The target is a NUMOD4 domain-containing protein.

Target sequence: MEHEEWKQCDEFPRYDISNEGNIRNHKTGRAMSTYISDRGYARVSLTEDGKQHTRNVSTLVGKMFVDGYENGMVVTHKDGDKTNPEASNLEWRNLNDILSENNGRKRKVRCIESGKEYDSIKECSLDTGIDRHSISRCTNRRSMHTKAGLHFEFVD

Starting minibinder: DIVDELFDIEEQLDGLSEIENIAKGLGLPTDMPMPSEENGQTVASDAFMQEFVRRAAEIAGFSEEEIEEAIAEMRAEREARRAAAEAAQQ

Predicted starting complex, target first:
């Protein structure tokens, strides 16, 4: 979809949301700022009844623009980029199905400097002494390093 | 990593009715404290998160030992978050 489409948000009627993940004040058209959470999701803070609520932008977009929602579903990102909340990148999936597909799977990681490979981030953390969060953030960005100055990547 | 995925899912729990539907779909106990809303934000209790992690890891096919490790890791992460939040209020 190349044309931006706007709808008044059902849950937060003072705001509009677009199929590209943009949010604006319904009356004034003022754009609302979004931010990226520690977990990598785009989020927005919206006011209703004098209270501030934070919401996942992809979930708002999914509810307004993506068919197929049923109770117990979560939105997923087709390209794997959680910062991309465009409706065309979203689909609803049942959480049980997502979890069942995991089947105990662990992704191997490699320390670039040492060449050592680990069966999981947990094993890497235990061996290196580097916290799991730091290793996890590194694995998708080769230029990013941990506090210890080491770099890690997934071994696919 | 199952724990990282579960914290990602926790962040997506935006509305109390949605959380209730997800908890029902996973088969979580109905007699424990459900998440509440504080200052417009959903706050999950440690008890809820423990049961969420246990049940999700069971569905994902992890062993009992791996489940207990995931629960311990979840509790440690939440304790670290609380410590950081308390320090920010100083």
């Amino acid at each position: 979809m190349e044309h931006e489409e706007w709808k008044q948000c059902d849950e937060f009627p003072r705001y509009d949301i677009s199929n590209e993940g943009n949010i604006r004040n319904h009356k004034t058209g003022r754009a609302m700022s979004t931010y990226i959470s520690d977990r990598g999701y785009a989020r927005v803070s919206l006011t209703e009844d004098g209270k501030q609520h934070t919401r996942n932008v992809s979930t708002l977009v999914g509810k307004m623009f993506v068919d197929g929602y049923e109770n117990g579903m979560v939105v997923t990102h087709k390209d794997g980029d959680k910062t991309n909340p465009e409706a065309s990148n979203l689909e609803w999936r049942n959480l049980n199905d997502i979890l069942s597909e995991n089947n105990g799977r662990k992704r191997k990681v490699r320390c670039i400097e040492s060449g050592k490979e680990y069966d999981s981030i947990k094993e890497c953390s235990l061996d290196t002494g580097i916290d799991r969060h730091s290793i996890s953030r590194c694995t998708n960005r080769r230029s990013m390093h941990t506090k210890a100055g080491l770099h890690f990547e997934f071994v696919d | 990593d199952i724990v990282d995925e579960l914290f990602d899912i926790e962040e997506q729990l935006d509305g109390l009715s949605e959380i209730e539907n997800i908890a029902k779909g996973l088969g979580l106990p109905t007699d424990m404290p459900m998440p509440s809303e504080e200052n417009g934000q959903t706050v999950a209790s440690d008890a809820f998160m423990q049961e969420f992690v246990r049940r999700a890891a069971e569905i994902a096919g992890f062993s009992e030992e791996e489940i207990e490790e995931a629960i311990a890791e979840m509790r440690a992460e939440r304790e670290a978050r609380r410590a950081a939040a308390e320090a920010a209020q100083q």

All structures and binding effects here are computed, and only experiments could confirm them.

## Design 1

What happens when the binder takes D1Q, F7Y, A60L and F62Q?

Prediction: It is expected to bind far worse, so the starting design remains the incumbent. Originally, binder D1 pairs with target R132, F7 rests against target R39, and A60 and F62 meet the target's N102–G104 stretch. The mutant cannot be placed reliably, and no single mutation can be blamed.

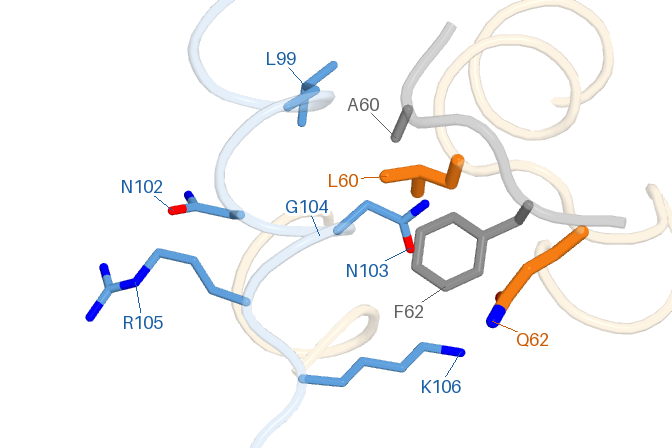
A60L and F62Q near target N102–K106, with old side chains gray, new ones orange and target residues blue. The close-ups each come from a single predicted structure, whose polar contacts are dashed; only those that persist from model to model count as bonds in the text.

## Design 2

How do D8N, I9V, E11W and E18D affect binding?

Prediction: They are predicted to be tolerated, and the incumbent stays. The binder shifts, its first helix losing contacts with target Y41, R43, K82 and L95. Binder D18 keeps the salt bridge to target K63, while new hydrogen bonds to target Y69 and H53 may offset the losses.

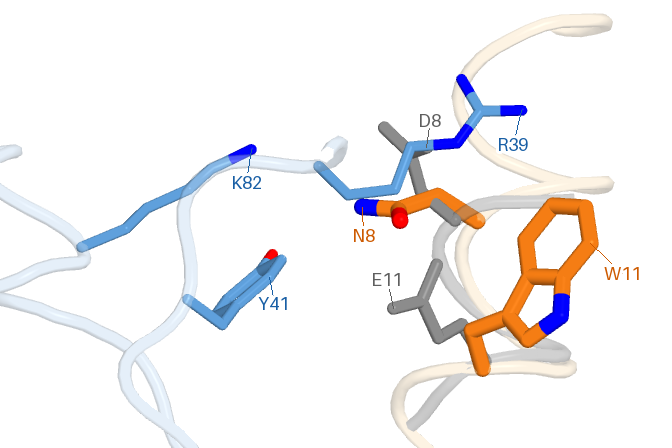
E11W and D8N near target R39, Y41 and K82, with the old binder overlaid on the new pose.

## Design 3

What follows from D8V, E11D, D14E and G25S?

Prediction: Much weaker binding is expected, with no dependable pose. In the incumbent, which is retained, D8 and D14 form salt bridges with target K82 and R43, E11 hydrogen-bonds to target S37, and G25's backbone bonds to target N96. Removing one acid and resizing others may disrupt this network.

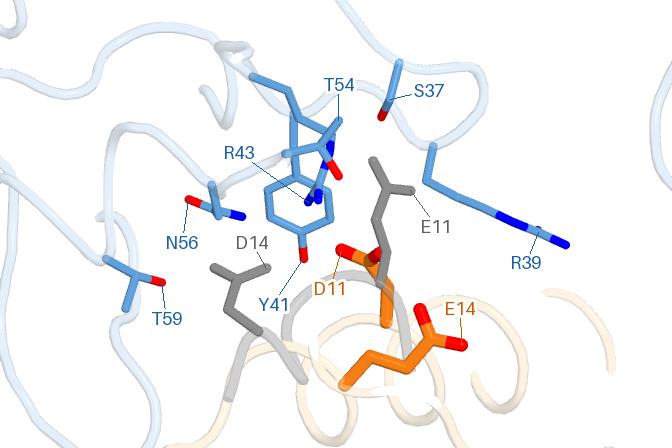
E11D and D14E overlaid on the earlier pose, near target S37, R43 and N56.

## Design 4

What does E18V do on its own?

Prediction: This design is predicted to bind better and becomes the incumbent. In the binder's second helix, E18's salt bridge to target K63 gives way to a valine that only grazes target K63 and Y69. Nearby, binder N21 gains a backbone hydrogen bond with target G72, and binder K24 settles against target N71. The benefit may therefore come from how the helix sits.

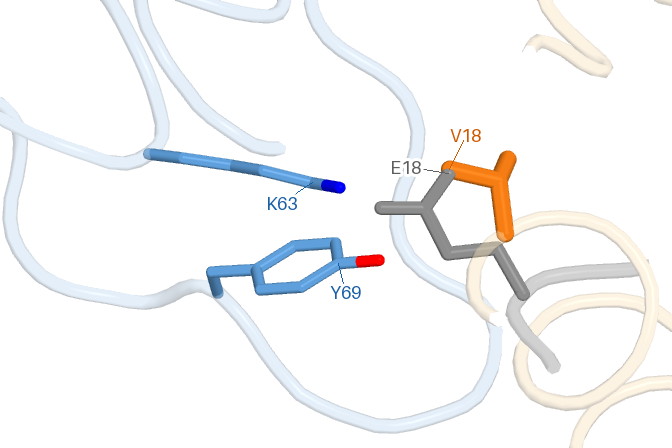
E18V beside target K63 and Y69.

## Design 5

How does the binder fare with F7W, G40W, T42D and F52E?

Prediction: The set is predicted to be very damaging and is dropped. Binder G40 had bonded to the backbone of target T54, while the other positions made only light contact. A bulky tryptophan might obstruct that close approach, but no trustworthy pose is available to check.

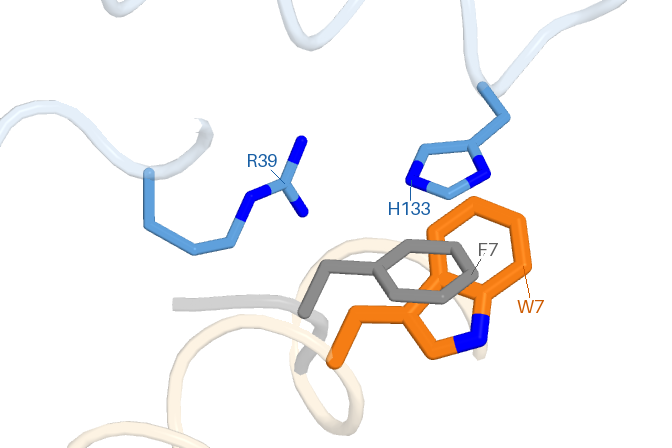
F7W near target R39 and H133.

## Design 6

Where do D8P, K24I, G40A and F62S lead?

Prediction: They are expected to reduce affinity, so the incumbent stands. The binder docks differently, with I24 against target I121 and S136, and S62 bonding to target Y41 and V75. Binder D8's salt bridges to target R39 and K82 disappear, as do G40's bonds to target T54. Proline may also distort the first helix.

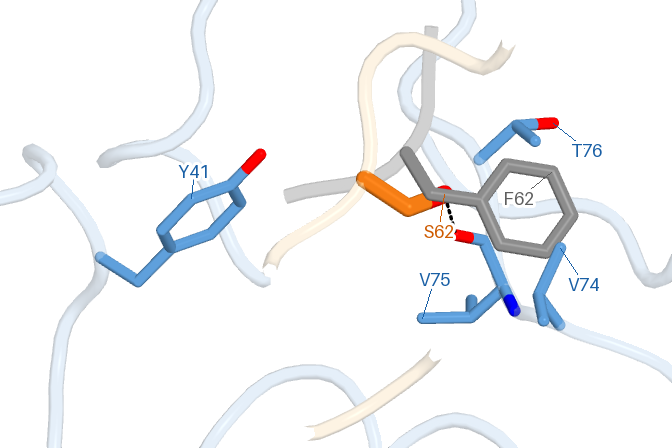
F62S near target Y41 and V75, with the old binder overlaid on the new pose.

## Design 7

What is the effect of I9H with A56I?

Prediction: Modelled binding is far worse, the pose is uncertain, and neither mutation is kept. Binder I9 and A56 had rested on target L95 and L99 respectively. Histidine may be too polar for this hydrophobic surface, or isoleucine too large for alanine's place.

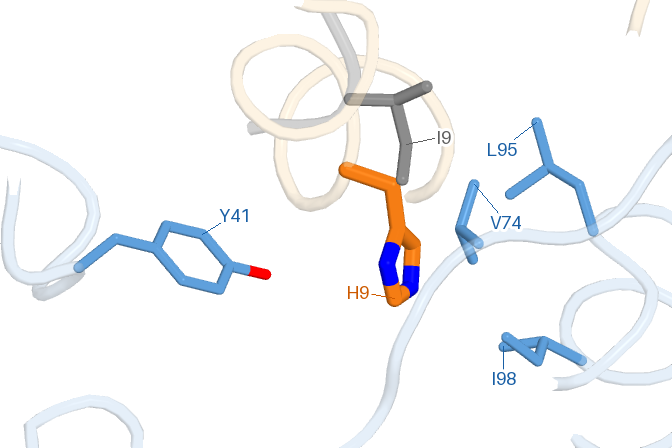
I9H near target V74, L95 and I98.

## Design 8

How do E10D, K24I, A57L and A60K compare with the incumbent?

Prediction: The design is far inferior by the computed score and is discarded. In the incumbent, K24 touches target N71 and A60 makes a backbone hydrogen bond to target N103, while E10 and A57 have no lasting contact. Without a credible new pose, the cause remains open.

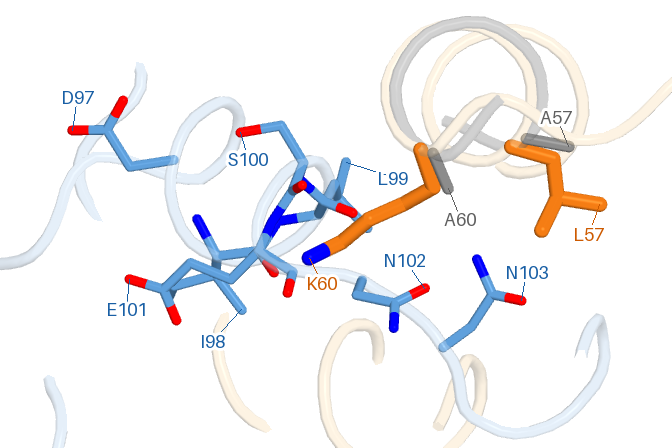
A60K and A57L overlaid on the earlier pose, along target D97–N103.

## Design 9

What comes of D8K, I9W, K24T and L26F?

Prediction: The mutant is predicted to bind more weakly, leaving the incumbent in place. Binder W9 and F26 reach more of the surface around target L95, and T24 still meets target N71. However, D8K removes the salt bridges to target R39 and K82. Placing a positive charge near these basic residues may outweigh the added packing.

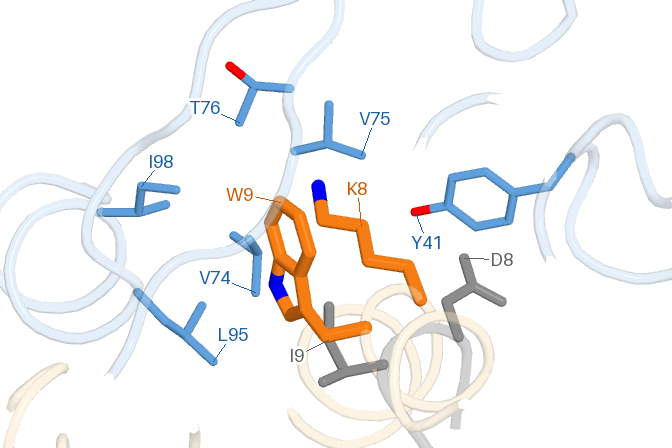
I9W and D8K near target Y41, V74 and L95, with the old binder overlaid on the new pose.

## Design 10

What if the binder carries V3S, D8Y, I22F and L26A?

Prediction: Expected affinity falls sharply, and the set is abandoned. No clear pose emerges. Binder D8 again loses its charge, while I22 and L26, which both lay against target L95, change size. Either disturbance could matter; binder V3 had no stable contact to lose.

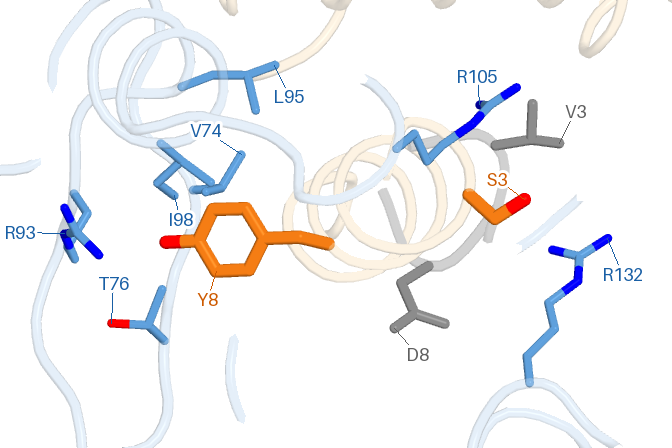
D8Y and V3S overlaid on the earlier pose, with target V74, L95 and R132.

## Design 11

How does the pair K24R and F62V perform?

Prediction: It is predicted to be highly damaging, so the incumbent holds. Binder V62 loses the phenylalanine's contacts with target N103 and R105, and R24 only brushes target N71. The binder also shifts, losing N21's bond to target G72 and L26's contact with target L95, which suggests the replaced residues help position it.

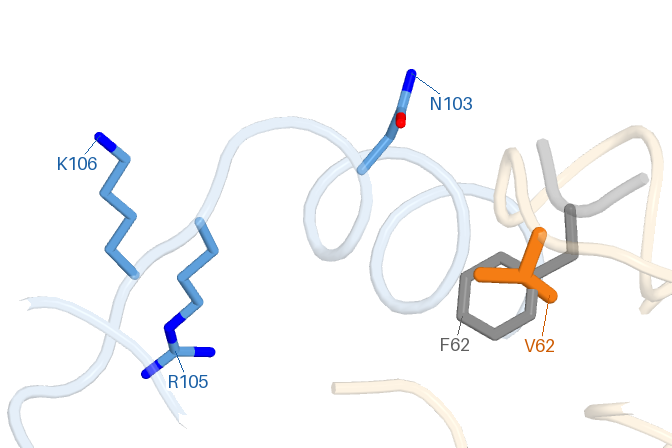
F62V near target N103, R105 and K106.

## Design 12

What results from I2L, G15S, Q41E and S63N?

Prediction: Together they are expected to enhance affinity greatly, making this the incumbent. In the binder's second strand, E41 still lies against target T54, but adds hydrogen bonds to target Y35 and T54 and a salt bridge to target R43, which binder D14 gives up. Binder L2 and S15 touch the target only lightly, and N63 makes no steady contact. Q41E is thus the likeliest contributor, though it is not tested alone.

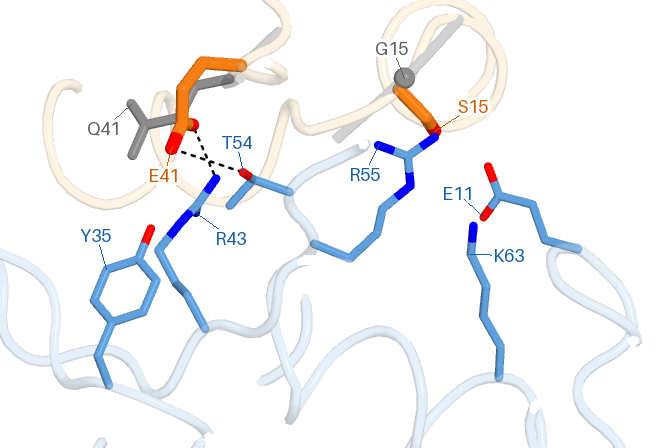
Q41E and G15S with target Y35, R43, T54 and R55.

## Design 13

What do E11W, E41I, F52I and E69Q bring?

Prediction: The design is predicted to bind much worse and is set aside. Binder W11 covers target S37, R39 and Y41 but loses the hydrogen bond to S37. Nonpolar I41 cannot reproduce the binder's bonds to target Y35, R43 and T54, and I52 leaves target L95. These losses plausibly add up.

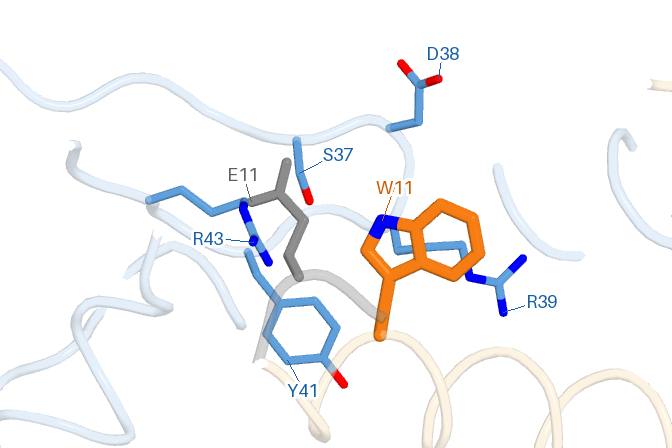
E11W beside target S37, R39, Y41 and R43.

## Design 14

How does the binder respond to D14P alone?

Prediction: Computed affinity drops steeply, no convincing pose remains, and D14 is kept. This binder loop residue had made a backbone hydrogen bond to target R55 and bonded to the backbone of target N56. Proline lacks both an amide hydrogen and a polar side chain, and may also bend the loop unfavorably.

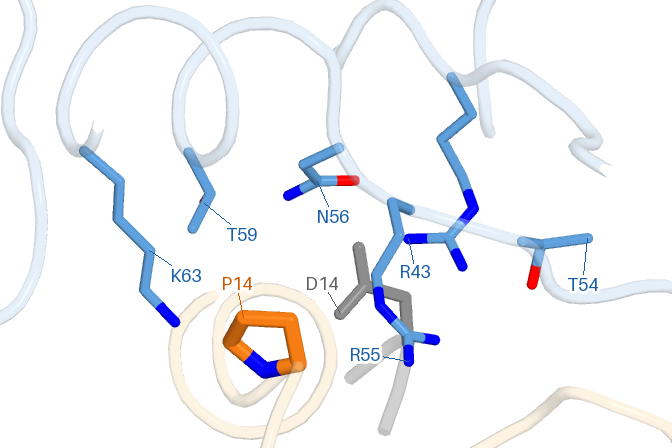
D14P near target R43, R55 and N56.

## Design 15

What should we expect from D31E and A47E?

Prediction: Modelled binding is about the same, and the incumbent stays. Neither binder position, one in a loop and one in the third helix, engages the target before or after. A salt bridge appears between binder E69 and target K122 without evident benefit.

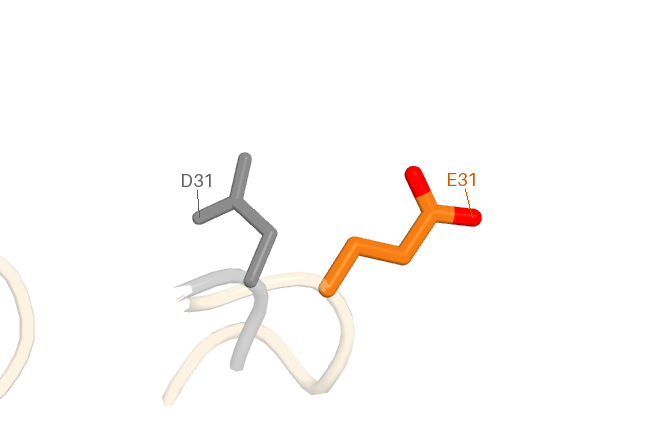
D31E, with no target residue close enough to draw.

## Design 16

Where do E37W and G61A leave the binder?

Prediction: They are predicted to be tolerated but are not adopted. Binder E37's hydrogen bond to target H53 and G61's faint contact with target N103 vanish. These may be dispensable, or balanced by a new salt bridge from binder E11 to target R43.

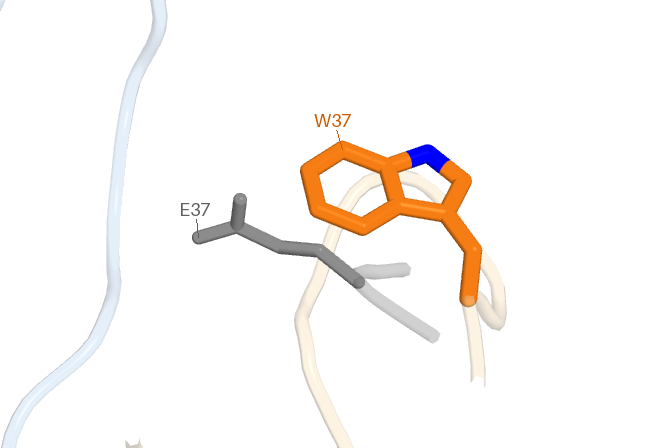
E37W, with the old binder overlaid on the new pose and no target residue in range.

## Design 17

What happens with E5F and F7L?

Prediction: The binder is predicted to bind more tightly, and this design becomes the incumbent. In its first helix, E5 had only skimmed target I98 and N102, whereas F5 nestles against target L95, I98 and L99. Binder L7 preserves the contact with target R39. Covering hydrophobic surface with an aromatic ring probably explains the gain, although the mutations are not separated.

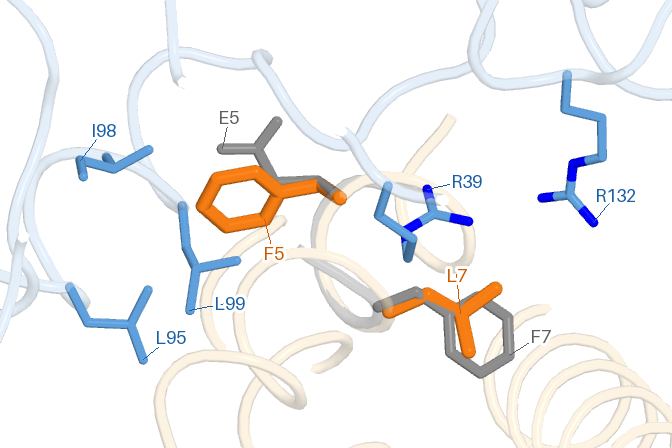
E5F and F7L near target R39, L95, I98 and L99, with the old binder overlaid on the new pose.

## Design 18

What does Q12E do by itself?

Prediction: Expected affinity is essentially unchanged, so Q12 stays. This first-helix binder residue trades a hydrogen bond to the backbone of target V75 for bonding and packing with target Y41, apparently an even exchange.

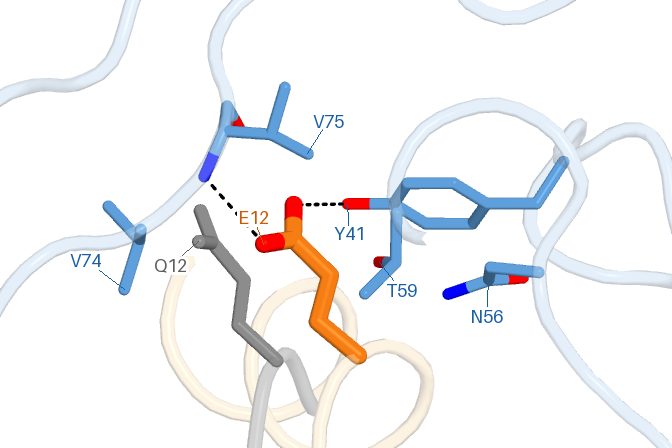
Q12E near target Y41 and V75.

## What the target wants

The best overall is design 17, which carries I2L, E5F, F7L, G15S, E18V, Q41E and S63N and is predicted to bind far better than the start.

Final sequence: DLVDFLLDIEEQLDSLSVIENIAKGLGLPTDMPMPSEENGETVASDAFMQEFVRRAAEIAGFNEEEIEEAIAEMRAEREARRAAAEAAQQ

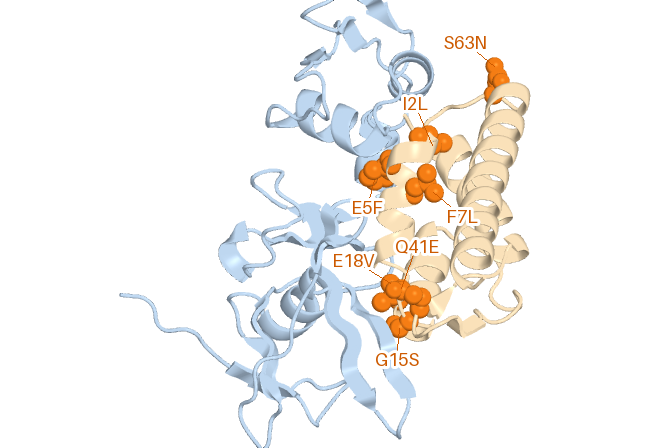
The final complex, with the target pale blue, the binder pale orange and mutated side chains as orange spheres.

The predictions favor acidic side chains facing the target's basic residues: binder D4 and D8 at target R39, D8 also at target K82, and binder E11 and E41 at target R43. They also favor hydrophobic cover around target L95, I98 and L99, supplied by binder F5, I9, I22, L26, F52, A56 and I59. Not every salt bridge is worth keeping, since valine is preferred to glutamate at binder position 18.

Backbone hydrogen bonds from binder D14, N21, G25 and G40 help complete the modelled interface, and proline at position 14 is the clearest thing to avoid. With less certainty, because these mutations come in groups, the predictions also discourage a positive charge at binder position 8, bulk at 40, a nonpolar residue at 41 and the loss of the aromatic ring at 62.